# Shaping a minibinder against a Nitrospira DUF3617 protein

A glutamate stood out at this site for its backbone, which lay along a target strand and was open to pairing with a strand from another protein. It belonged to a DUF3617 family protein from Nitrospira sp., the target of a 70-residue minibinder. All structures here were modeled, so every effect on binding is a prediction, not a measurement.

Target sequence: MQIYPCYWVFTIVSTLAFFPVSNSLAEEAIQQGQWRTTEEVLEMVNPLLAPEMIEKRKSTPMTVEFCVRSNSLETLLGVGKDKHGLCEGPINIGMGKISIQRTCTTGLGKSIQKIDGTYTPTRVERIREDTTDTPKGKIHMKTKAVIERIGGECKP

Starting binder: MDLEEAKIFLQVYQFINASGNILTLTDVKEKGDYFYVFFTDDDGDEFFYRLTKDLSKAIAYDNIEDYELQ

Co-folded model of the target and the binder:
Amino acid sequence: MQIYPCYWVFTIVSTLAFFPVSNSLAEEAIQQGQWRTTEEVLEMVNPLLAPEMIEKRKSTPMTVEFCVRSNSLETLLGVGKDKHGLCEGPINIGMGKISIQRTCTTGLGKSIQKIDGTYTPTRVERIREDTTDTPKGKIHMKTKAVIERIGGECKP
Amino acid sequence: MDLEEAKIFLQVYQFINASGNILTLTDVKEKGDYFYVFFTDDDGDEFFYRLTKDLSKAIAYDNIEDYELQ
Repeated sequence: MQIYPCYWVFTIVSTLAFFPVSNSLAEEAIQQGQWRTTEEVLEMVNPLLAPEMIEKRKSTPMTVEFCVRSNSLETLLGVGKDKHGLCEGPINIGMGKISIQRTCTTGLGKSIQKIDGTYTPTRVERIREDTTDTPKGKIHMKTKAVIERIGGECKP
Repeated sequence: MDLEEAKIFLQVYQFINASGNILTLTDVKEKGDYFYVFFTDDDGDEFFYRLTKDLSKAIAYDNIEDYELQ
């Protein structure tokens, strides 16, 4: 009895495997290799900074190259590992779409993180918005990024 | 941009990762045509970035010993 219903369990498991858990899809969503992020600031509010520093940050888009040693899109987005339990909220990744909204405890205060975008195995386009309430005022950052694989071998 | 201006400006790039880990800027070094920006995460692991001096391009290195090859 408890053993041979396994044919139904295998059939159900096969059906469940056909509907992969979103974490499994996110863990195999991208290819490893050398990647590049190009980031553009869309909005920035920071009461701790001089206005000229804000304008310089907004006018200086940045390109970062890095090595991707994981197939996980959650890892690529920096949301996959929360070893201290600092963040809570939905991470929805699948079918080429990214929708994340989390609340995180940070050294500056409670931060609301929102990430929306699209992906293929070699390219991610996303808008990220972080809002933190601090005793000195609200810190807000909204960025648009293209994150793309530029090679199969990581640079040394 | 000189080294001291770069240190102040780099603090606004928000290298805090999305998992709530705080990257602590530990040093900025100038060598050749680049700035080298060093971080420690809250596990004590060390990283560095090689930045162009106009701060427009960076390469991340997740193995601190690679600095000796720069």

Target residues are labeled as such below; all others belong to the binder. In the starting design, Ala58 and Ala60 on the fourth strand formed backbone hydrogen bonds with that glutamate, target Glu65, while Ser56 and Ala58 paired with target Thr63. Phe9 on the first helix lay against target Met53, Lys56 and Arg57. Asp43 and Asp62 formed salt bridges with target Lys83 and Arg69, respectively.

## Variant 1

Ala18Arg, Asp43Glu, Ala58Trp and Ala60Pro were predicted to diminish binding sharply, and the starting design remained the running best. The complex could not be modeled reliably. Proline lacks the amide hydrogen used in strand pairing, so Pro60 may have disrupted the link to target Glu65, although its effect was not isolated.

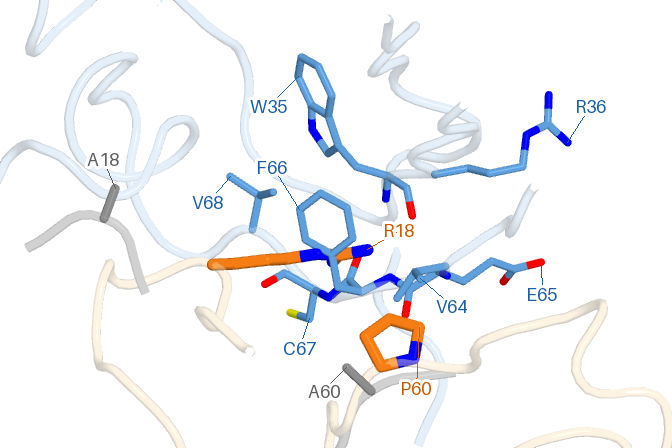
Ala18Arg and Ala60Pro are overlaid on the earlier pose near target Val64, Glu65 and Phe66, with old side chains gray, new ones orange and target residues blue. These views use one predicted model apiece and draw its polar contacts as dashes; the text counts only contacts that most of the models share.

## Variant 2

Gly20Tyr, Asp43Lys, Leu55Arg and Asp66Glu were expected to reduce affinity greatly and were dropped. No dependable pose emerged. One plausible contributor was Lys43, which put a positive charge where aspartate had paired with target Lys83.

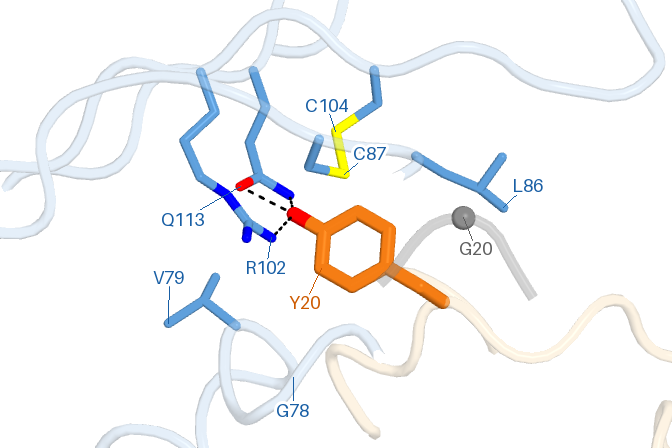
Gly20Tyr is shown with target Leu86, Cys87 and Cys104.

## Variant 3

Ala18Asn, Ser19Pro, Asn21Arg and Leu51Ile were predicted to boost binding, giving a new running best. The edited residues explained little: Asn18 and Pro19 only grazed the target, Arg21 in the same loop approached the like charge of target Lys81, and Ile51 on the third strand eased away from target Met62.

The benefit may have come from a shift in pose, which brought Glu5, Phe9 and Tyr13 against target Met53, Met62 and Val64, respectively.

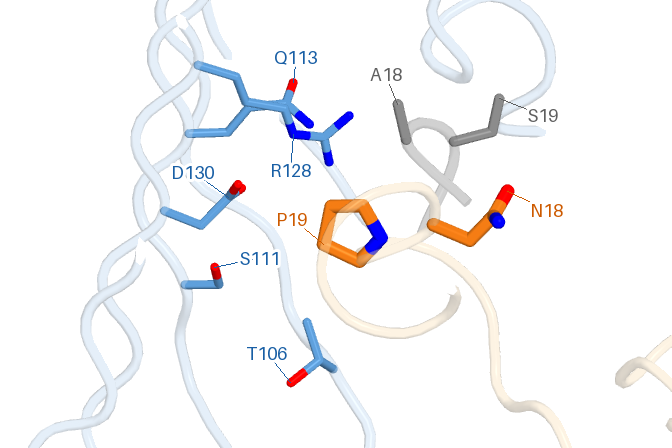
Ser19Pro and Ala18Asn appear near target Gln113, Arg128 and Asp130, with the old binder overlaid on the new pose.

## Variant 4

Glu5Ser, Val12Ile, Ser56Asn and Ala58Ser were expected to reduce affinity and were not kept. Strand pairing survived, and Ile12 and Asn56 gained packing against target Leu49 and Thr60. However, Ser5 scarcely reached target Met53, and both Ser58 and Tyr13 lost their packing against target Val64. These nonpolar losses may have outweighed the gains.

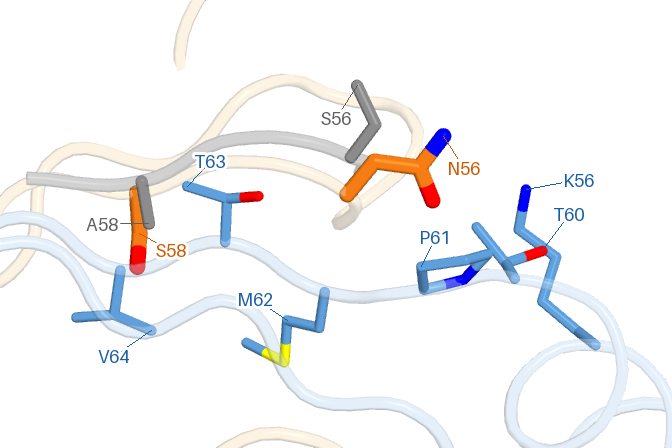
Ala58Ser and Ser56Asn are shown beside target Thr60, Thr63 and Val64.

## Variant 5

Phe15Thr, Gly20Ala, Asp42Glu and Ser56Thr were expected to enhance affinity, and all were carried forward. Ala20 gave its loop a methyl group to rest against target Asp82, while Thr56 kept the backbone bond and added contact with target Thr60. Thr15 still met target Leu108, and Glu42 remained peripheral. The pose also shifted, trading several helix contacts, so no single edit could take the credit.

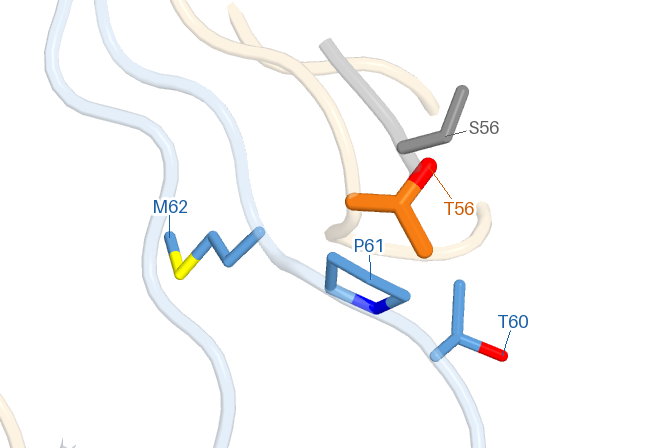
Ser56Thr is shown with target Thr60, Pro61 and Met62.

## Variant 6

The combination of Ala20Tyr, Glu42Leu, Asp43Gln and Asp54Asn was predicted to diminish binding and was set aside. Neutral Gln43 gave up salt bridges to target Lys81 and Lys83, while Leu42 and Asn54 made no lasting contact. Tyr20 lay against target Thr106 instead of target Asp82. Removing negative charge beside the two lysines probably contributed.

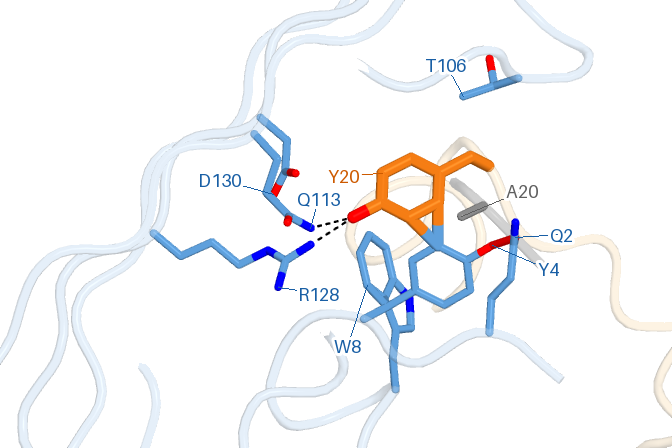
Ala20Tyr appears near target Thr106, Gln113 and Arg128, with the old binder overlaid on the new pose.

## Variant 7

Ile59Arg left predicted affinity essentially unchanged and was not adopted. On the fourth strand, isoleucine had only brushed target Glu65, whereas arginine packed against it and formed a salt bridge. Arginine also lay against target Lys155, whose like charge may have canceled the benefit.

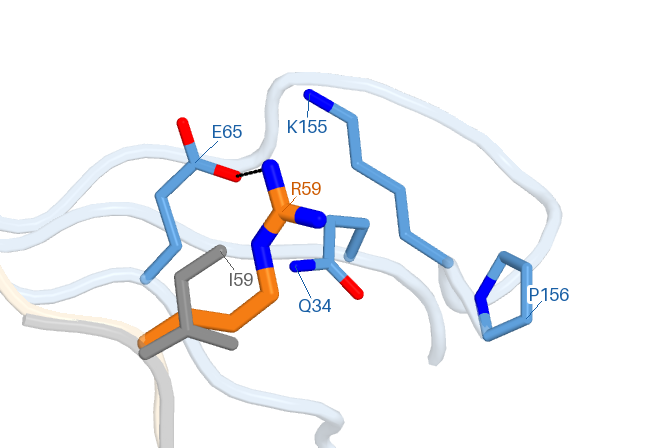
Ile59Arg is shown with target Glu65 and Lys155.

## Variant 8

Phe9Met, Ala20Ile, Asp54Tyr and Asp66Glu were expected to reduce affinity severely, so the running best stood. The binder could not be placed with confidence. Phe9 had rested against target Leu49, Met53 and Arg57, making the loss of its broad aromatic face one possible cause.

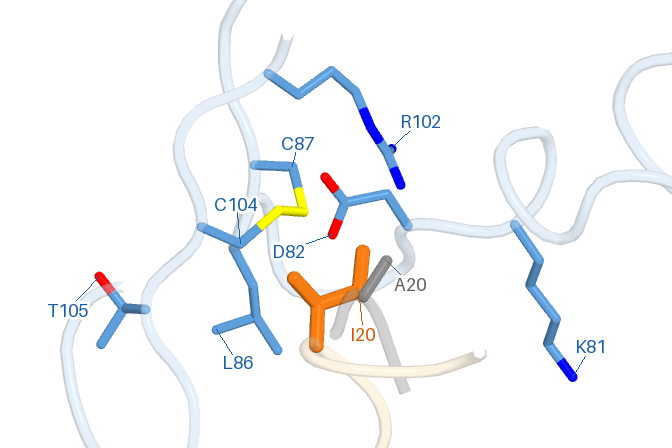
Ala20Ile is overlaid on the earlier pose near target Asp82, Leu86 and Cys87.

## Variant 9

On its own, Ala20Leu was predicted to boost binding, and it entered the running best. Alanine had packed only against target Asp82; leucine kept that contact and reached target Leu86 and Cys87. Its longer nonpolar side chain apparently suited this hydrophobic patch. As the pose adjusted, Glu5 settled against target Met53 and Lys56, while Thr15 and Ile16 lost packing against target Leu108 and Ile139.

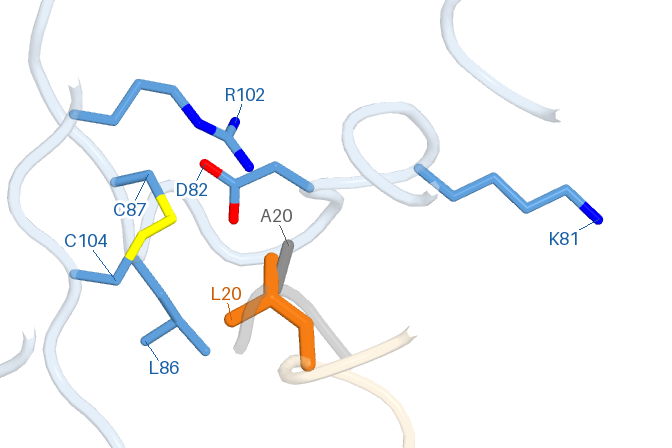
Ala20Leu is shown with target Asp82, Leu86 and Cys87.

## Variant 10

Phe9Trp, Ile16Val, Leu20Ile and Asp62Arg were predicted to diminish binding greatly and were discarded. Phe9 had spanned target Met53, Lys56, Arg57, Thr60 and Met62, but tryptophan retained only the first. Val16 lost the contacts with target Arg128 and Met141, and Ile20 moved to target Cys104. Arg62 replaced the salt bridge to target Arg69 with a meeting of like charges. Any of these changes could have contributed.

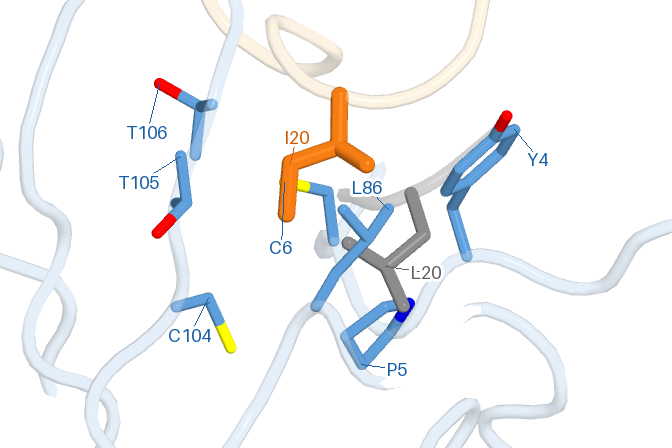
Leu20Ile is shown with target Leu86, Cys104 and Thr106.

## Variant 11

Ile8Leu, Tyr13Trp, Asp43Phe and Leu55Ser were expected to reduce affinity and were not retained. Leu8 preserved the helix contacts with target Leu49 and Met53, and position 55 stayed marginal. Trp13 kept target Val64 but lost target Glu39, while Phe43 forfeited the salt bridge to target Lys83. Those losses, along with reduced packing by Phe9, offered a likely explanation.

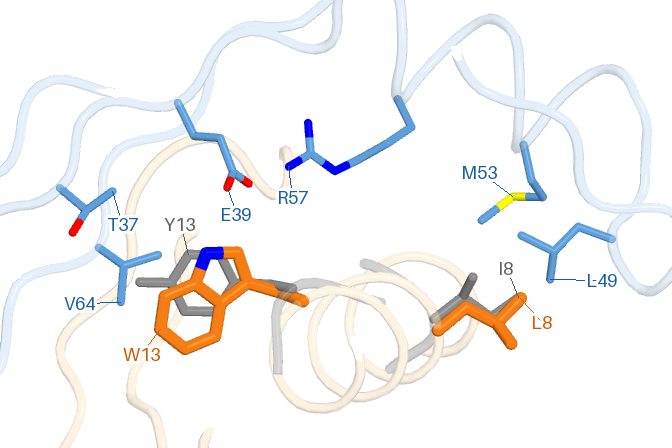
Tyr13Trp and Ile8Leu are shown with target Glu39, Leu49, Met53 and Val64.

## Variant 12

Together, Pro19Lys, Ile59Val, Ala60Val and Asp62Glu were predicted to diminish binding steeply, and none was kept. Positions 59, 60 and 62 retained their interactions with target Glu65, Phe66 and Arg69. Lys19 lost proline's faint contacts, Glu5 parted from target Lys56, and Phe9 from target Thr60. The contacts did not fully explain so large a decline.

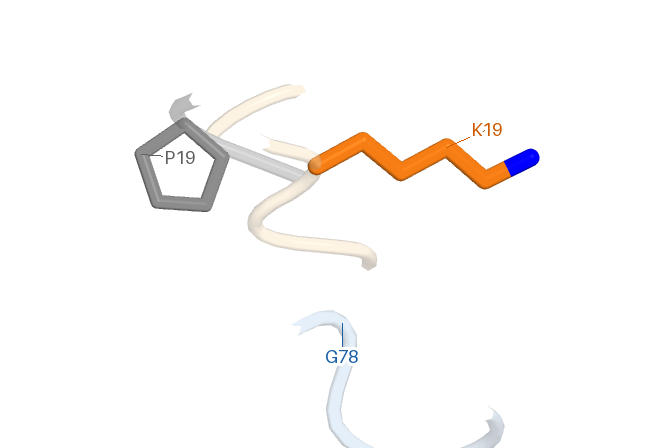
Pro19Lys appears near target Gly78, with the old binder overlaid on the new pose.

## Variant 13

The single edit Glu5Lys was expected to reduce affinity, so glutamate stayed. Glu5 had lain against target Met53 and formed a salt bridge with target Lys56, whereas lysine found no stable partner. The pose shifted, and Phe9 lost the same two residues. This suggested that the charge pair helped hold the binder's first helix against the target helix.

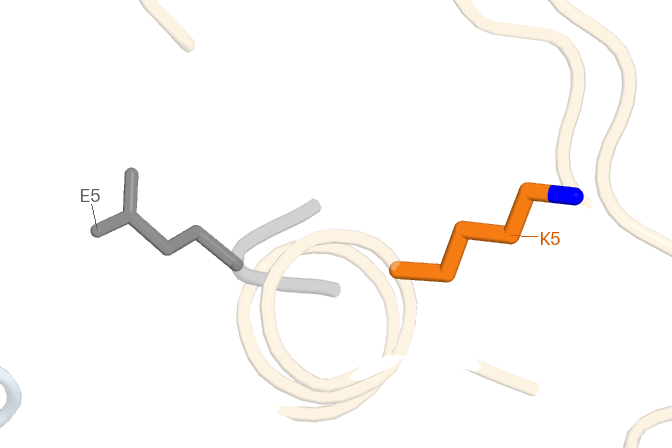
Glu5Lys is shown with the old binder overlaid on the new pose and no target residue near enough to draw.

## Variant 14

Asp66Ile made little difference to predicted binding and was not carried forward. From the second helix, both side chains rested against target Pro156, suggesting that this contact did not depend on charge.

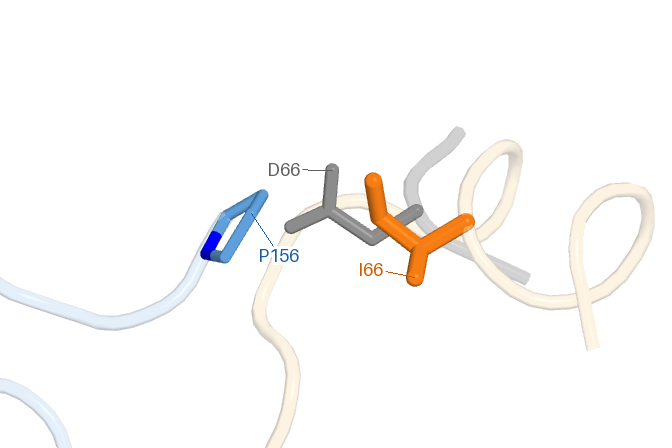
Asp66Ile is shown beside target Pro156.

## Variant 15

Glu5Leu, Thr56Met, Asp66Ile and Leu69Met were expected to reduce affinity drastically, leaving the running best in place. There was no reliable pose to inspect. Since Asp66Ile had been neutral alone, suspicion fell on the other edits or their combination. Leu5, for example, could not have kept the salt bridge to target Lys56.

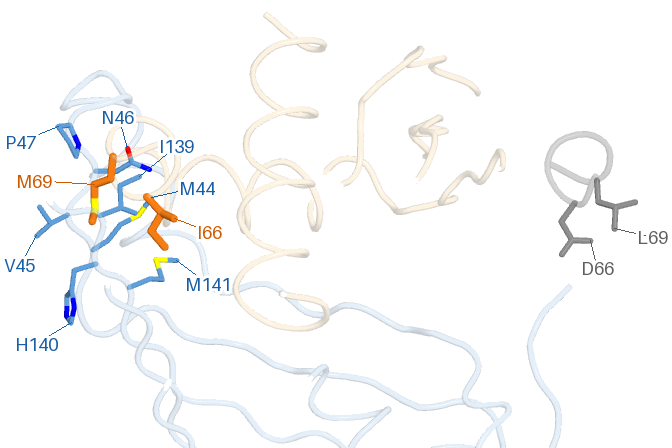
Asp66Ile and Leu69Met are overlaid on the earlier pose, with target Met44, Ile139 and Met141.

## Variant 16

Ile16Ala, Pro19Leu, Ala58Ser and Tyr61Asp were predicted to diminish binding strongly and were dropped. The binder's placement was uncertain. Ile16, Ala58 and Tyr61 had covered target Met141, Val64 and Pro156, respectively, and smaller or more polar replacements probably suited those nonpolar surfaces less well.

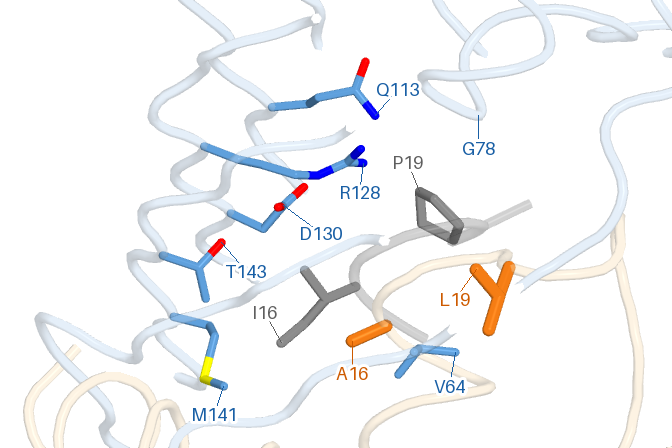
Ile16Ala and Pro19Leu are overlaid on the earlier pose near target Arg128, Met141 and Thr143.

## Variant 17

Leu20Phe, Leu55Phe, Ala58Ser and Ala60Pro were expected to reduce affinity by a wide margin and were discarded. No trustworthy complex emerged. As in variant 1, proline may have broken the pairing with target Glu65, although this set also removed the leucine favored at position 20.

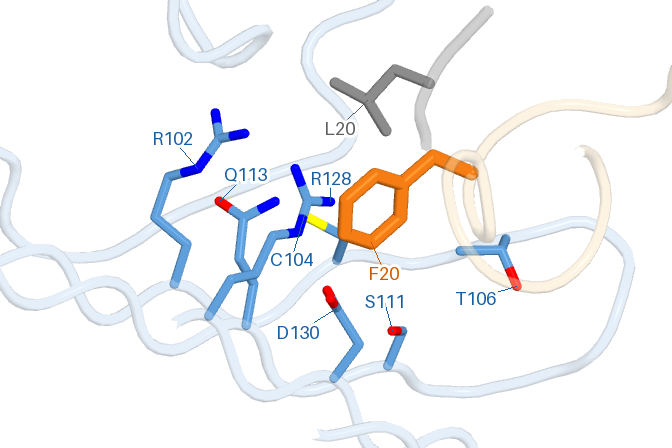
Leu20Phe is shown with target Arg102, Cys104 and Gln113.

## Variant 18

Ala60Lys was predicted to boost binding and was kept. Like alanine, lysine paired through its backbone with target Glu65 and lay against target Phe66. Nearby, Asp62 gained packing against target Arg69, while Asp66 lost its packing against target Pro156. Lysine's long aliphatic stem may have covered the aromatic ring better, but the contacts did not establish a cause.

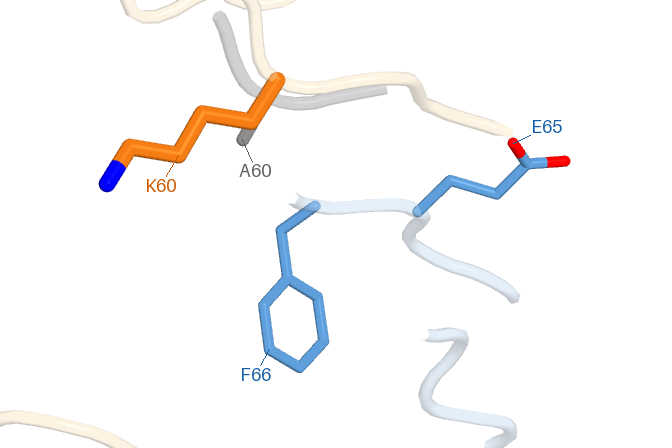
Ala60Lys is shown with target Glu65 and Phe66.

## The resulting design

Variant 18 was the best design overall, with a confidently modeled interface and predicted binding far better than at the start. It carried Phe15Thr, Ala18Asn, Ser19Pro, Gly20Leu, Asn21Arg, Asp42Glu, Leu51Ile, Ser56Thr and Ala60Lys.

Final binder: MDLEEAKIFLQVYQTINNPLRILTLTDVKEKGDYFYVFFTDEDGDEFFYRITKDLTKAIKYDNIEDYELQ

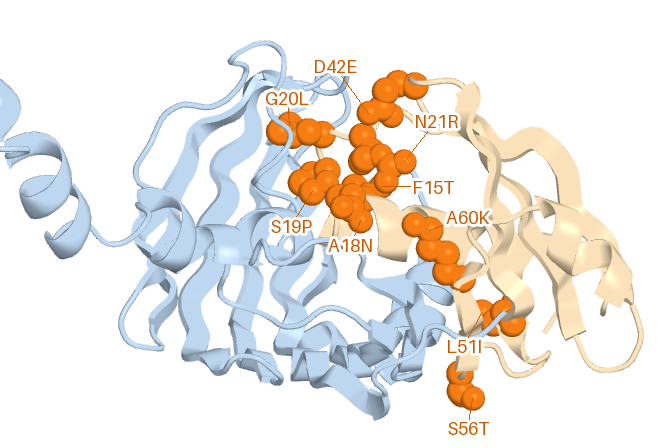
The final complex is shown with the target pale blue, the binder pale orange and side chains that differ from the start as orange spheres.

## What this target wants from a binder

The predictions favored backbone pairing from binder positions 56, 58 and 60 to target Thr63 and Glu65, with alanine retained at 58 and lysine preferred over alanine at 60. Around this strand they favored nonpolar packing: Ile8 and Phe9 against target Met53, Tyr13 and Tyr49 against target Val64, Ile16 against target Met141, and Tyr61 against target Pro156. Leucine suited position 20, beside target Cys87.

The best model also kept acidic side chains at positions 5, 43 and 62, opposite target Lys56, Lys83 and Arg69, while Asn17 hydrogen-bonded to target Glu39 and Arg126. Single edits supported Glu5, Leu20 and Lys60 directly; the other preferences rested on modeled contacts and grouped edits.

With that caution, the predictions argued against proline at 60, serine at 58, aromatic residues or isoleucine at 20, replacing Phe9, and neutralizing or reversing the acidic residues that faced the target's positive charges.